# Designing a minibinder for the ATP synthase epsilon chain

How does a small helical protein cover a surface that is greasy in one place and charged in the next? The ATP synthase epsilon chain from Clostridium offers strands bearing hydrophobic side chains, loops with exposed backbone, and helices rich in arginine. A partner must bury the nonpolar patches without stranding polar groups away from water.

Our binder has 84 residues, with an aspartate-rich tail at its N-terminus. Every structure and effect described here comes from computational prediction, and none has been confirmed by experiment.

Target sequence: MAKTFMLKILTPSKMVINEEVEKVFVNTVNGAVEFLPNHAPIIMSTVPSATIFYDKAGNKKELFTSRGVINLNNNEIMFCSDAAELVEDIDLARAEEAKERAEKRIKDSSKFDVARAQAALIRANIRIGLKKHSI

Starting binder: DDDDDDDDDEEMTSAEILKNAKEWLHFLFGENTEEKEKIIRKAMKKVKSDEELFELMKESADDQDMVIILILAWLFFRRRRRRR

In silico complex, binder last:
Amino acid sequence: MAKTFMLKILTPSKMVINEEVEKVFVNTVNGAVEFLPNHAPIIMSTVPSATIFYDKAGNKKELFTSRGVINLNNNEIMFCSDAAELVEDIDLARAEEAKERAEKRIKDSSKFDVARAQAALIRANIRIGLKKHSI
Amino acid sequence: DDDDDDDDDEEMTSAEILKNAKEWLHFLFGENTEEKEKIIRKAMKKVKSDEELFELMKESADDQDMVIILILAWLFFRRRRRRR
Repeated sequence: MAKTFMLKILTPSKMVINEEVEKVFVNTVNGAVEFLPNHAPIIMSTVPSATIFYDKAGNKKELFTSRGVINLNNNEIMFCSDAAELVEDIDLARAEEAKERAEKRIKDSSKFDVARAQAALIRANIRIGLKKHSI
Repeated sequence: DDDDDDDDDEEMTSAEILKNAKEWLHFLFGENTEEKEKIIRKAMKKVKSDEELFELMKESADDQDMVIILILAWLFFRRRRRRR
């Protein structure tokens, strides 16, 4: 039985994560899931969240991932996401501006789609939380 | 303003999609990507939504090459500019 599995996290333009890991925690449309080595094959869709994984040395790592699809097969996860950002790549000022815009749009339902604004607020809050807690 | 679009999503041109699809296919499957490129383009053209692509992935679960191809199609389908 393998002690690690390969985690690939990619976007339309780049591979953000490509390494062996001990475990990964992902938020899916069906709830939060933990993946361990030798997991049975599965295909799932994801929601925006802080994705957490432990590398083969046991170090905890976090990143922003967005809506996407996970394919697990042959002890490898391929996580294709609309966006994936390491904490160091998150621009806190932009995330806080996005939060402020979303909050204003939520209050003006006559002009804006409130559901879309609420989704944008969720993504902004996740990015802000990751950046502020990455000590 | 982006009333109709997701704030985080960037649209890709057809040329960018083709380039990135070819690069991903080459990385994942190696040489001779032409047939898989045709499958991606056909899937993106045929389906009406990314949910339909996701259901095709699940229907193809016993063919992992097809699953990966459809996931790439799903990823790029969400980034292309829609024509009216």

Each trial mutates the binder and is compared with the baseline, the best design so far.

## Trial 1: D5E and Q64R

Binder Q64, in helix 4, hydrogen-bonds to target N71 and rests against N73, while D5 in the tail has no steady partner. What happens with D5E and Q64R?

The pair is predicted to impair binding greatly. R64 still meets target N73, but the hydrogen bond is gone, and E5 finds no partner. Arginine may be a poor substitute for the compact amide, though the mutations are not tested apart.

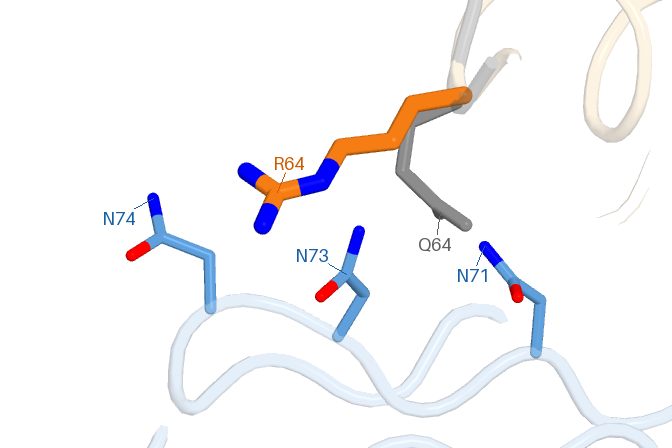
Q64R near target N71, N73 and N74, with the old side chain gray, the new one orange and target residues blue. Each close-up shows one of several predicted models, with close polar atoms joined by dashes; only those that persist from model to model count as bonds in the text.

## Trial 2: F54L and R79K

Binder F54, in helix 3, covers target I43, M44, S45 and V69. R79, in helix 4, lies against target P12 and hydrogen-bonds to the backbone of D82. How do F54L and R79K fare?

They are predicted to be damaging. L54 only grazes its patch, and K79 only brushes target D82. Each keeps its chemical class but probably lacks the original's reach.

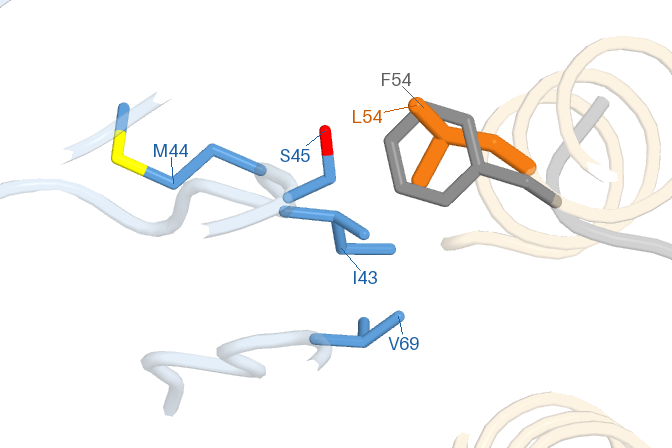
F54L beside target I43, M44, S45 and V69.

## Trial 3: L28R

Binder L28, in helix 1, leans on target M78. What does L28R do there?

It is predicted to impair binding severely. R28 makes no steady target contact, and binder L75 loses target T11. A charged group likely cannot replace leucine against a nonpolar methionine.

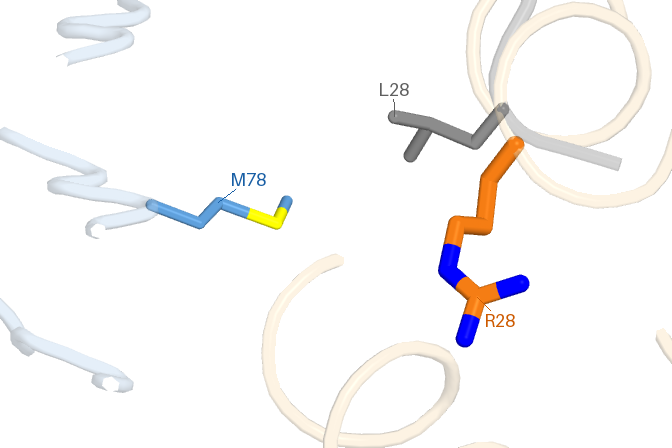
L28R next to target M78.

## Trial 4: L72A and R78N

In helix 4, binder L72 just reaches target M78. Binder R78 forms a salt bridge with target D82 while lying against the like-charged R67. What follows from L72A and R78N?

Together they are predicted to impair binding. A72 loses touch, N78 barely meets target R67, and binder W24 slips off target K14 and M15. The lost salt bridge and packing may outweigh any relief from repulsion.

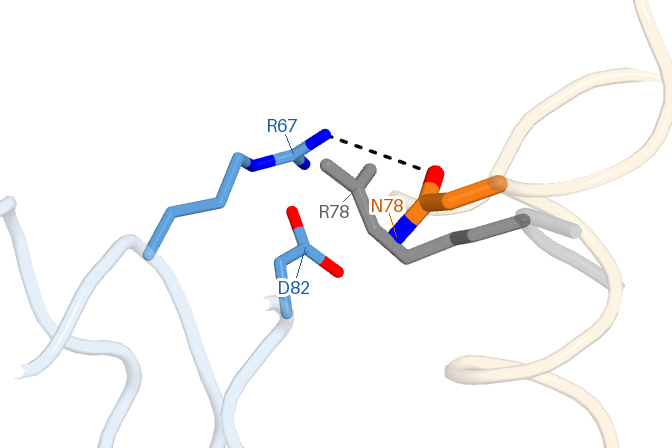
R78N with target R67 and D82.

## Trial 5: W74F

Binder W74, in helix 4, sits over target G68 and V69. How does the smaller ring of W74F compare?

The change is predicted to be damaging. F74 touches the same residues, so its partners alone do not explain this. Binder F27 and L75 lose target K8 and T11 respectively, suggesting that tryptophan's bulk helps seat the binder.

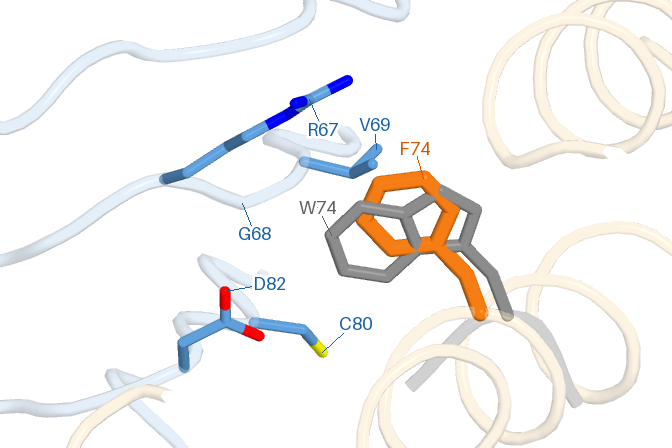
W74F among target R67, G68, V69, C80 and D82.

## Trial 6: D6E and F27I

Binder D6, in the tail, forms a salt bridge with target R123. F27, in helix 1, lies across target K8 and M15. What should we expect from D6E and F27I?

This combination is predicted to impair binding. Neither new residue holds a steady contact. Isoleucine probably cannot span what the ring did, although the lost bridge may also contribute.

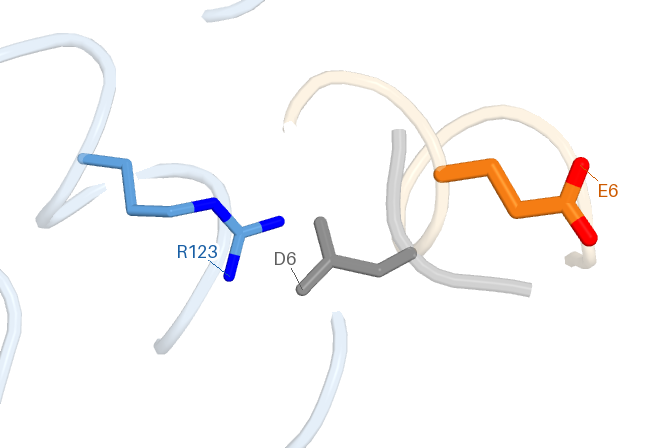
D6E near target R123.

## Trial 7: D7V and D8F

Binder D7 brushes target R123, and D8 forms salt bridges with target R123 and R127. What comes of making both hydrophobic with D7V and D8F?

The pair is predicted to be damaging. V7 has no steady partner, F8 only grazes target R94, and helix 1 loses contacts too. Removing acids beside these arginines plausibly costs electrostatic attraction.

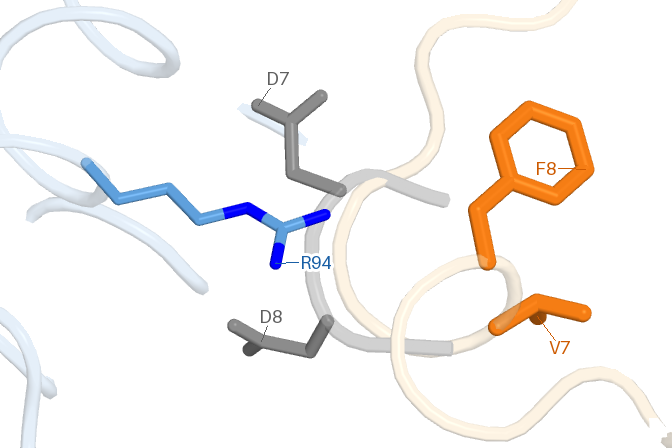
D8F and D7V near target R94, with the old binder laid onto the new pose.

## Trial 8: D7W and R79Y

Again we have binder D7 near target R123, and binder R79 against target P12 and the D82 backbone. How do the aromatics of D7W and R79Y perform?

They are predicted to impair binding sharply. W7 scarcely touches target R94, and Y79 has no steady contact. As in trial 2, arginine's hydrogen bond disappears, a possible shared cause that neither trial isolates.

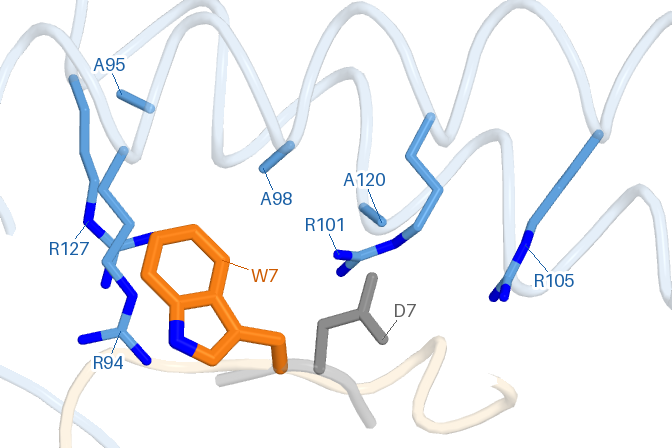
D7W amid target R94, A95, A98, R101, R105, A120 and R127.

## Trial 9: I71N and L75D

Along helix 4, binder I71 contacts target V69, N71 and C80, while L75 contacts target T11, P12 and C80. What is the effect of I71N and L75D?

They are predicted to be highly damaging, and the binder can no longer be placed reliably. Burying an amide and a carboxylate on this largely nonpolar surface would probably strip them of water with little in return.

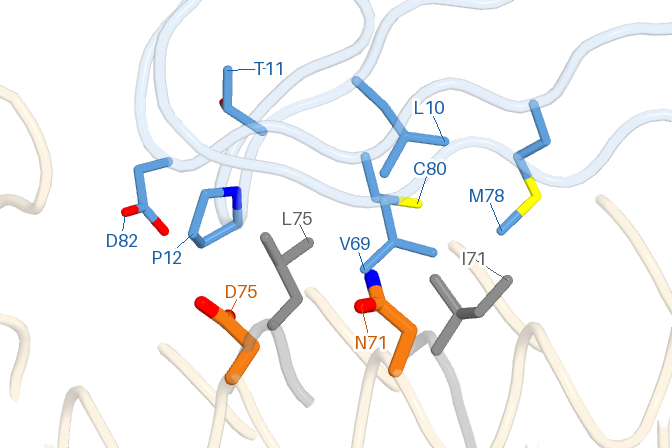
L75D and I71N laid onto the earlier design's pose, near target L10, T11, P12, V69, M78, C80 and D82.

## Trial 10: D4N and W24Y

Binder D4 just touches target R116. W24, in helix 1, rests on target L10, K14 and M15 and hydrogen-bonds to the backbone of T11 and P12. Where do D4N and W24Y lead?

They are predicted to improve binding, and become the baseline. Y24 lies against target L10 and K14 and hydrogen-bonds to the backbone of T11, K14 and M15. N4 has no steady partner, but binder D9 gains a salt bridge with target R116. Tyrosine's hydroxyl, able to donate and accept, may suit this backbone, though either mutation could contribute.

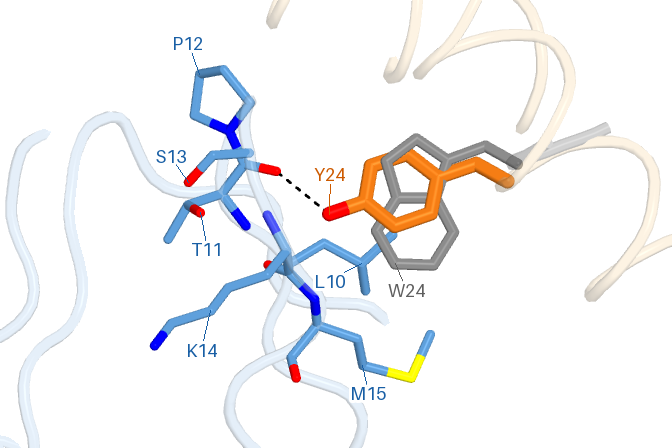
W24Y beside target L10, T11, P12, S13, K14 and M15.

## Trial 11: L72F and L75Y

Binder L72 now grazes target L10 and C80, and L75 fits against target T11, P12, C80 and S81. What do the larger rings of L72F and L75Y bring?

The pair is predicted to impair binding drastically, leaving no dependable arrangement of the complex. The rings may crowd a space sized for leucine.

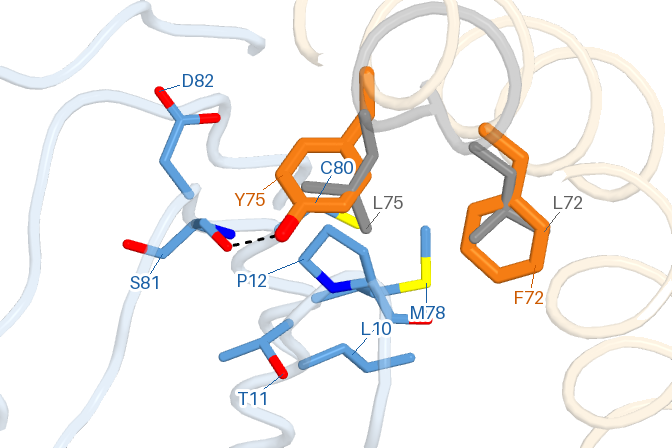
L75Y and L72F near target L10, T11, P12, M78, C80, S81 and D82.

## Trial 12: D2E

Near the tail's tip, binder D2 lies against target R105 and forms a salt bridge with it. What does the extra methylene of D2E change?

It is predicted to be advantageous and joins the baseline. E2 keeps the bridge and now rests on target R101. Extra reach may help, but binder D5 and D9 lose their salt bridges, so the contacts explain the gain only partly.

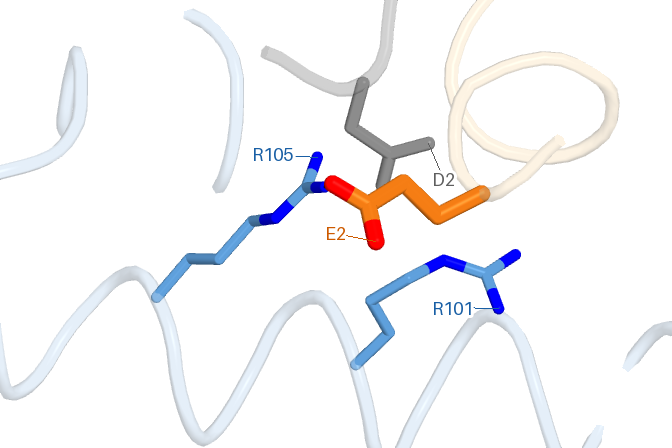
D2E with target R101 and R105, the old binder laid onto the new pose.

## Trial 13: Y24S and F54S

Binder Y24 covers and hydrogen-bonds to the target stretch from L10 to M15, while F54 covers target I43, M44, S45 and V69. What happens with Y24S and F54S?

A large impairment of binding is predicted, and the binder's position becomes uncertain. Serine offers a hydroxyl but little surface, so both patches are probably left uncovered.

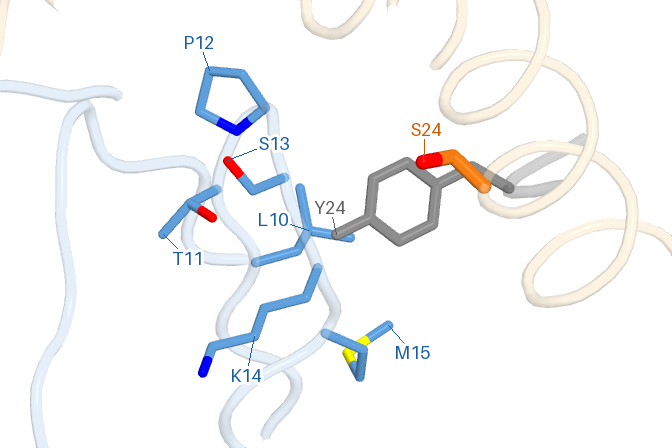
Y24S beside target L10, T11, P12, S13, K14 and M15.

## Trial 14: M57H

Binder M57, in helix 3, touches target V69. How is M57H received?

It is predicted to be very damaging. H57 meets target I43 instead, and binder Q64 loses its hydrogen bond to target N71. A rigid, polar ring may sit poorly by these aliphatic residues.

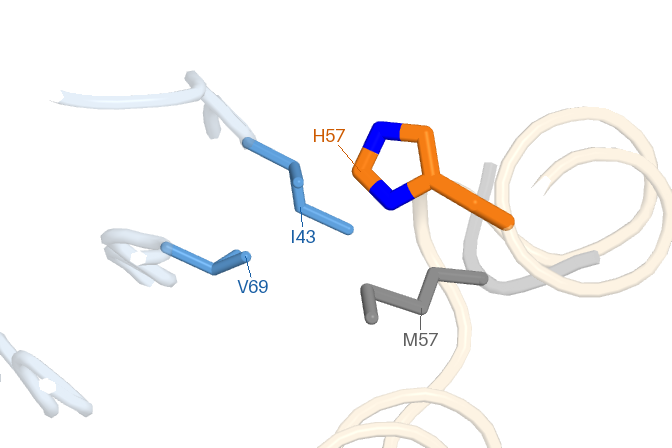
M57H near target I43 and V69.

## Trial 15: F27L and L72A

Binder F27 spans target K8 and M15, and L72 now rests on target M78. What results from F27L and L72A?

These are predicted to impair binding greatly. L27 only brushes target M15, A72 has no steady contact, and binder Y24 loses its hydrogen bond to target T11. As in trials 4 and 6, smaller side chains seem to fall short, though neither position is tested alone.

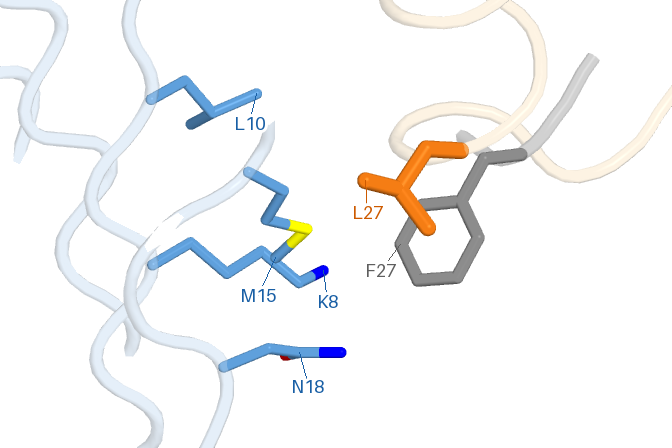
F27L among target K8, L10, M15 and N18.

## Trial 16: M57I and A61R

Binder M57 contacts target V69, while A61, in the loop after helix 3, has no steady partner. What do M57I and A61R do?

The pair is predicted to improve binding and is carried forward. I57 settles against target I43, which R61 just reaches. Histidine also met I43, so isoleucine's nonpolar character may be what matters, but R61 could share the credit.

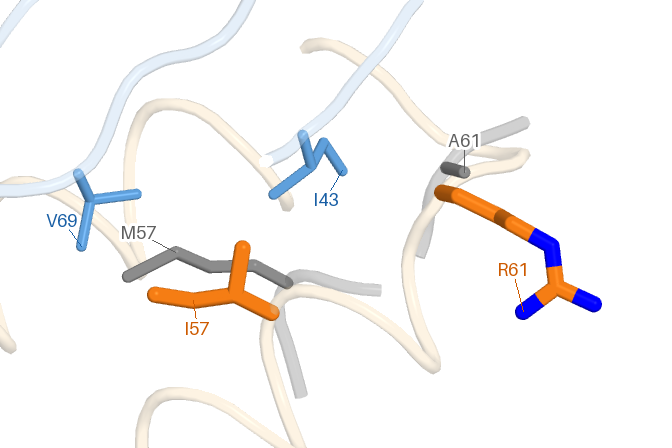
M57I and A61R near target I43 and V69.

## Trial 17: D7P

Binder D7 currently has no steady target contact. What does stiffening the tail with D7P do?

It is predicted to be tolerated, with no clear gain, so the baseline stands. P7 rests against target R94. This position apparently needs no acid while its neighbours keep theirs.

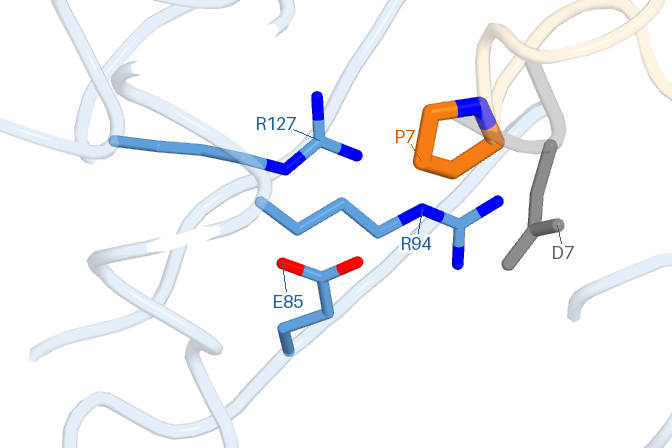
D7P near target E85, R94 and R127.

## Trial 18: K58L

Binder K58, in helix 3, skims target I43. How does a hydrophobe fare here, with K58L?

Binding is predicted to stay about the same, and the mutation is not kept. L58 sits against target I43, but binder F54 loses target S45, so the changes may cancel.

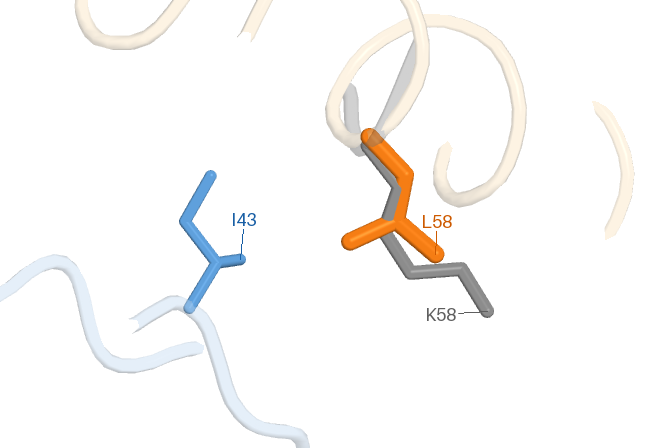
K58L beside target I43.

## What this target wants

The best design comes from trial 16 and carries D2E, D4N, W24Y, M57I and A61R. It is predicted to bind far better than the start.

Final binder: DEDNDDDDDEEMTSAEILKNAKEYLHFLFGENTEEKEKIIRKAMKKVKSDEELFELIKESRDDQDMVIILILAWLFFRRRRRRR

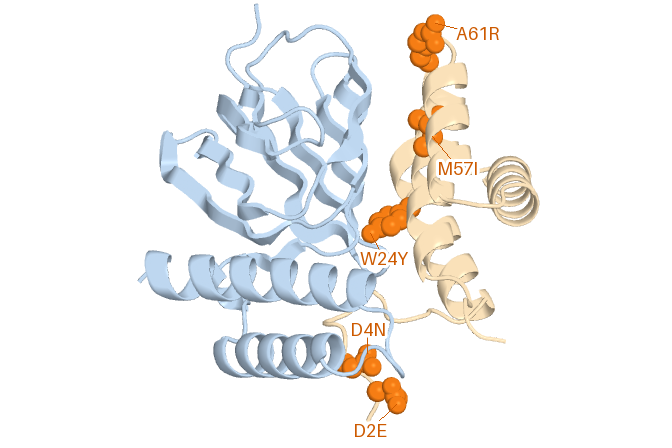
The final complex, with the target pale blue, the binder pale orange and side chains that differ from the start as orange spheres.

The predictions favor a closely fitted hydrophobic core. Binder I71, L72 and L75 cover the target's strands around M78 and C80, with nonpolar L28 and I57 at the flanks. Broad rings suit the surrounding patches: F27 on target K8 and M15, F54 on target I43 to S45, and W74 on target G68 and V69. At position 24, the favored design has a tyrosine that both packs and hydrogen-bonds to target backbone.

Around this core, they favor keeping binder Q64 for target N71, and binder R78 and R79 for target D82. The tail's acids face the target's arginines, notably binder D8 at target R123 and R127, though individual pairings shift between models.

Many of these preferences rest on paired mutations. Taken together, the predictions advise against shrinking the rings at 27, 54 and 74, putting polar groups at 28, 57, 71 and 75, or replacing the leucines at 72 and 75 with aromatics.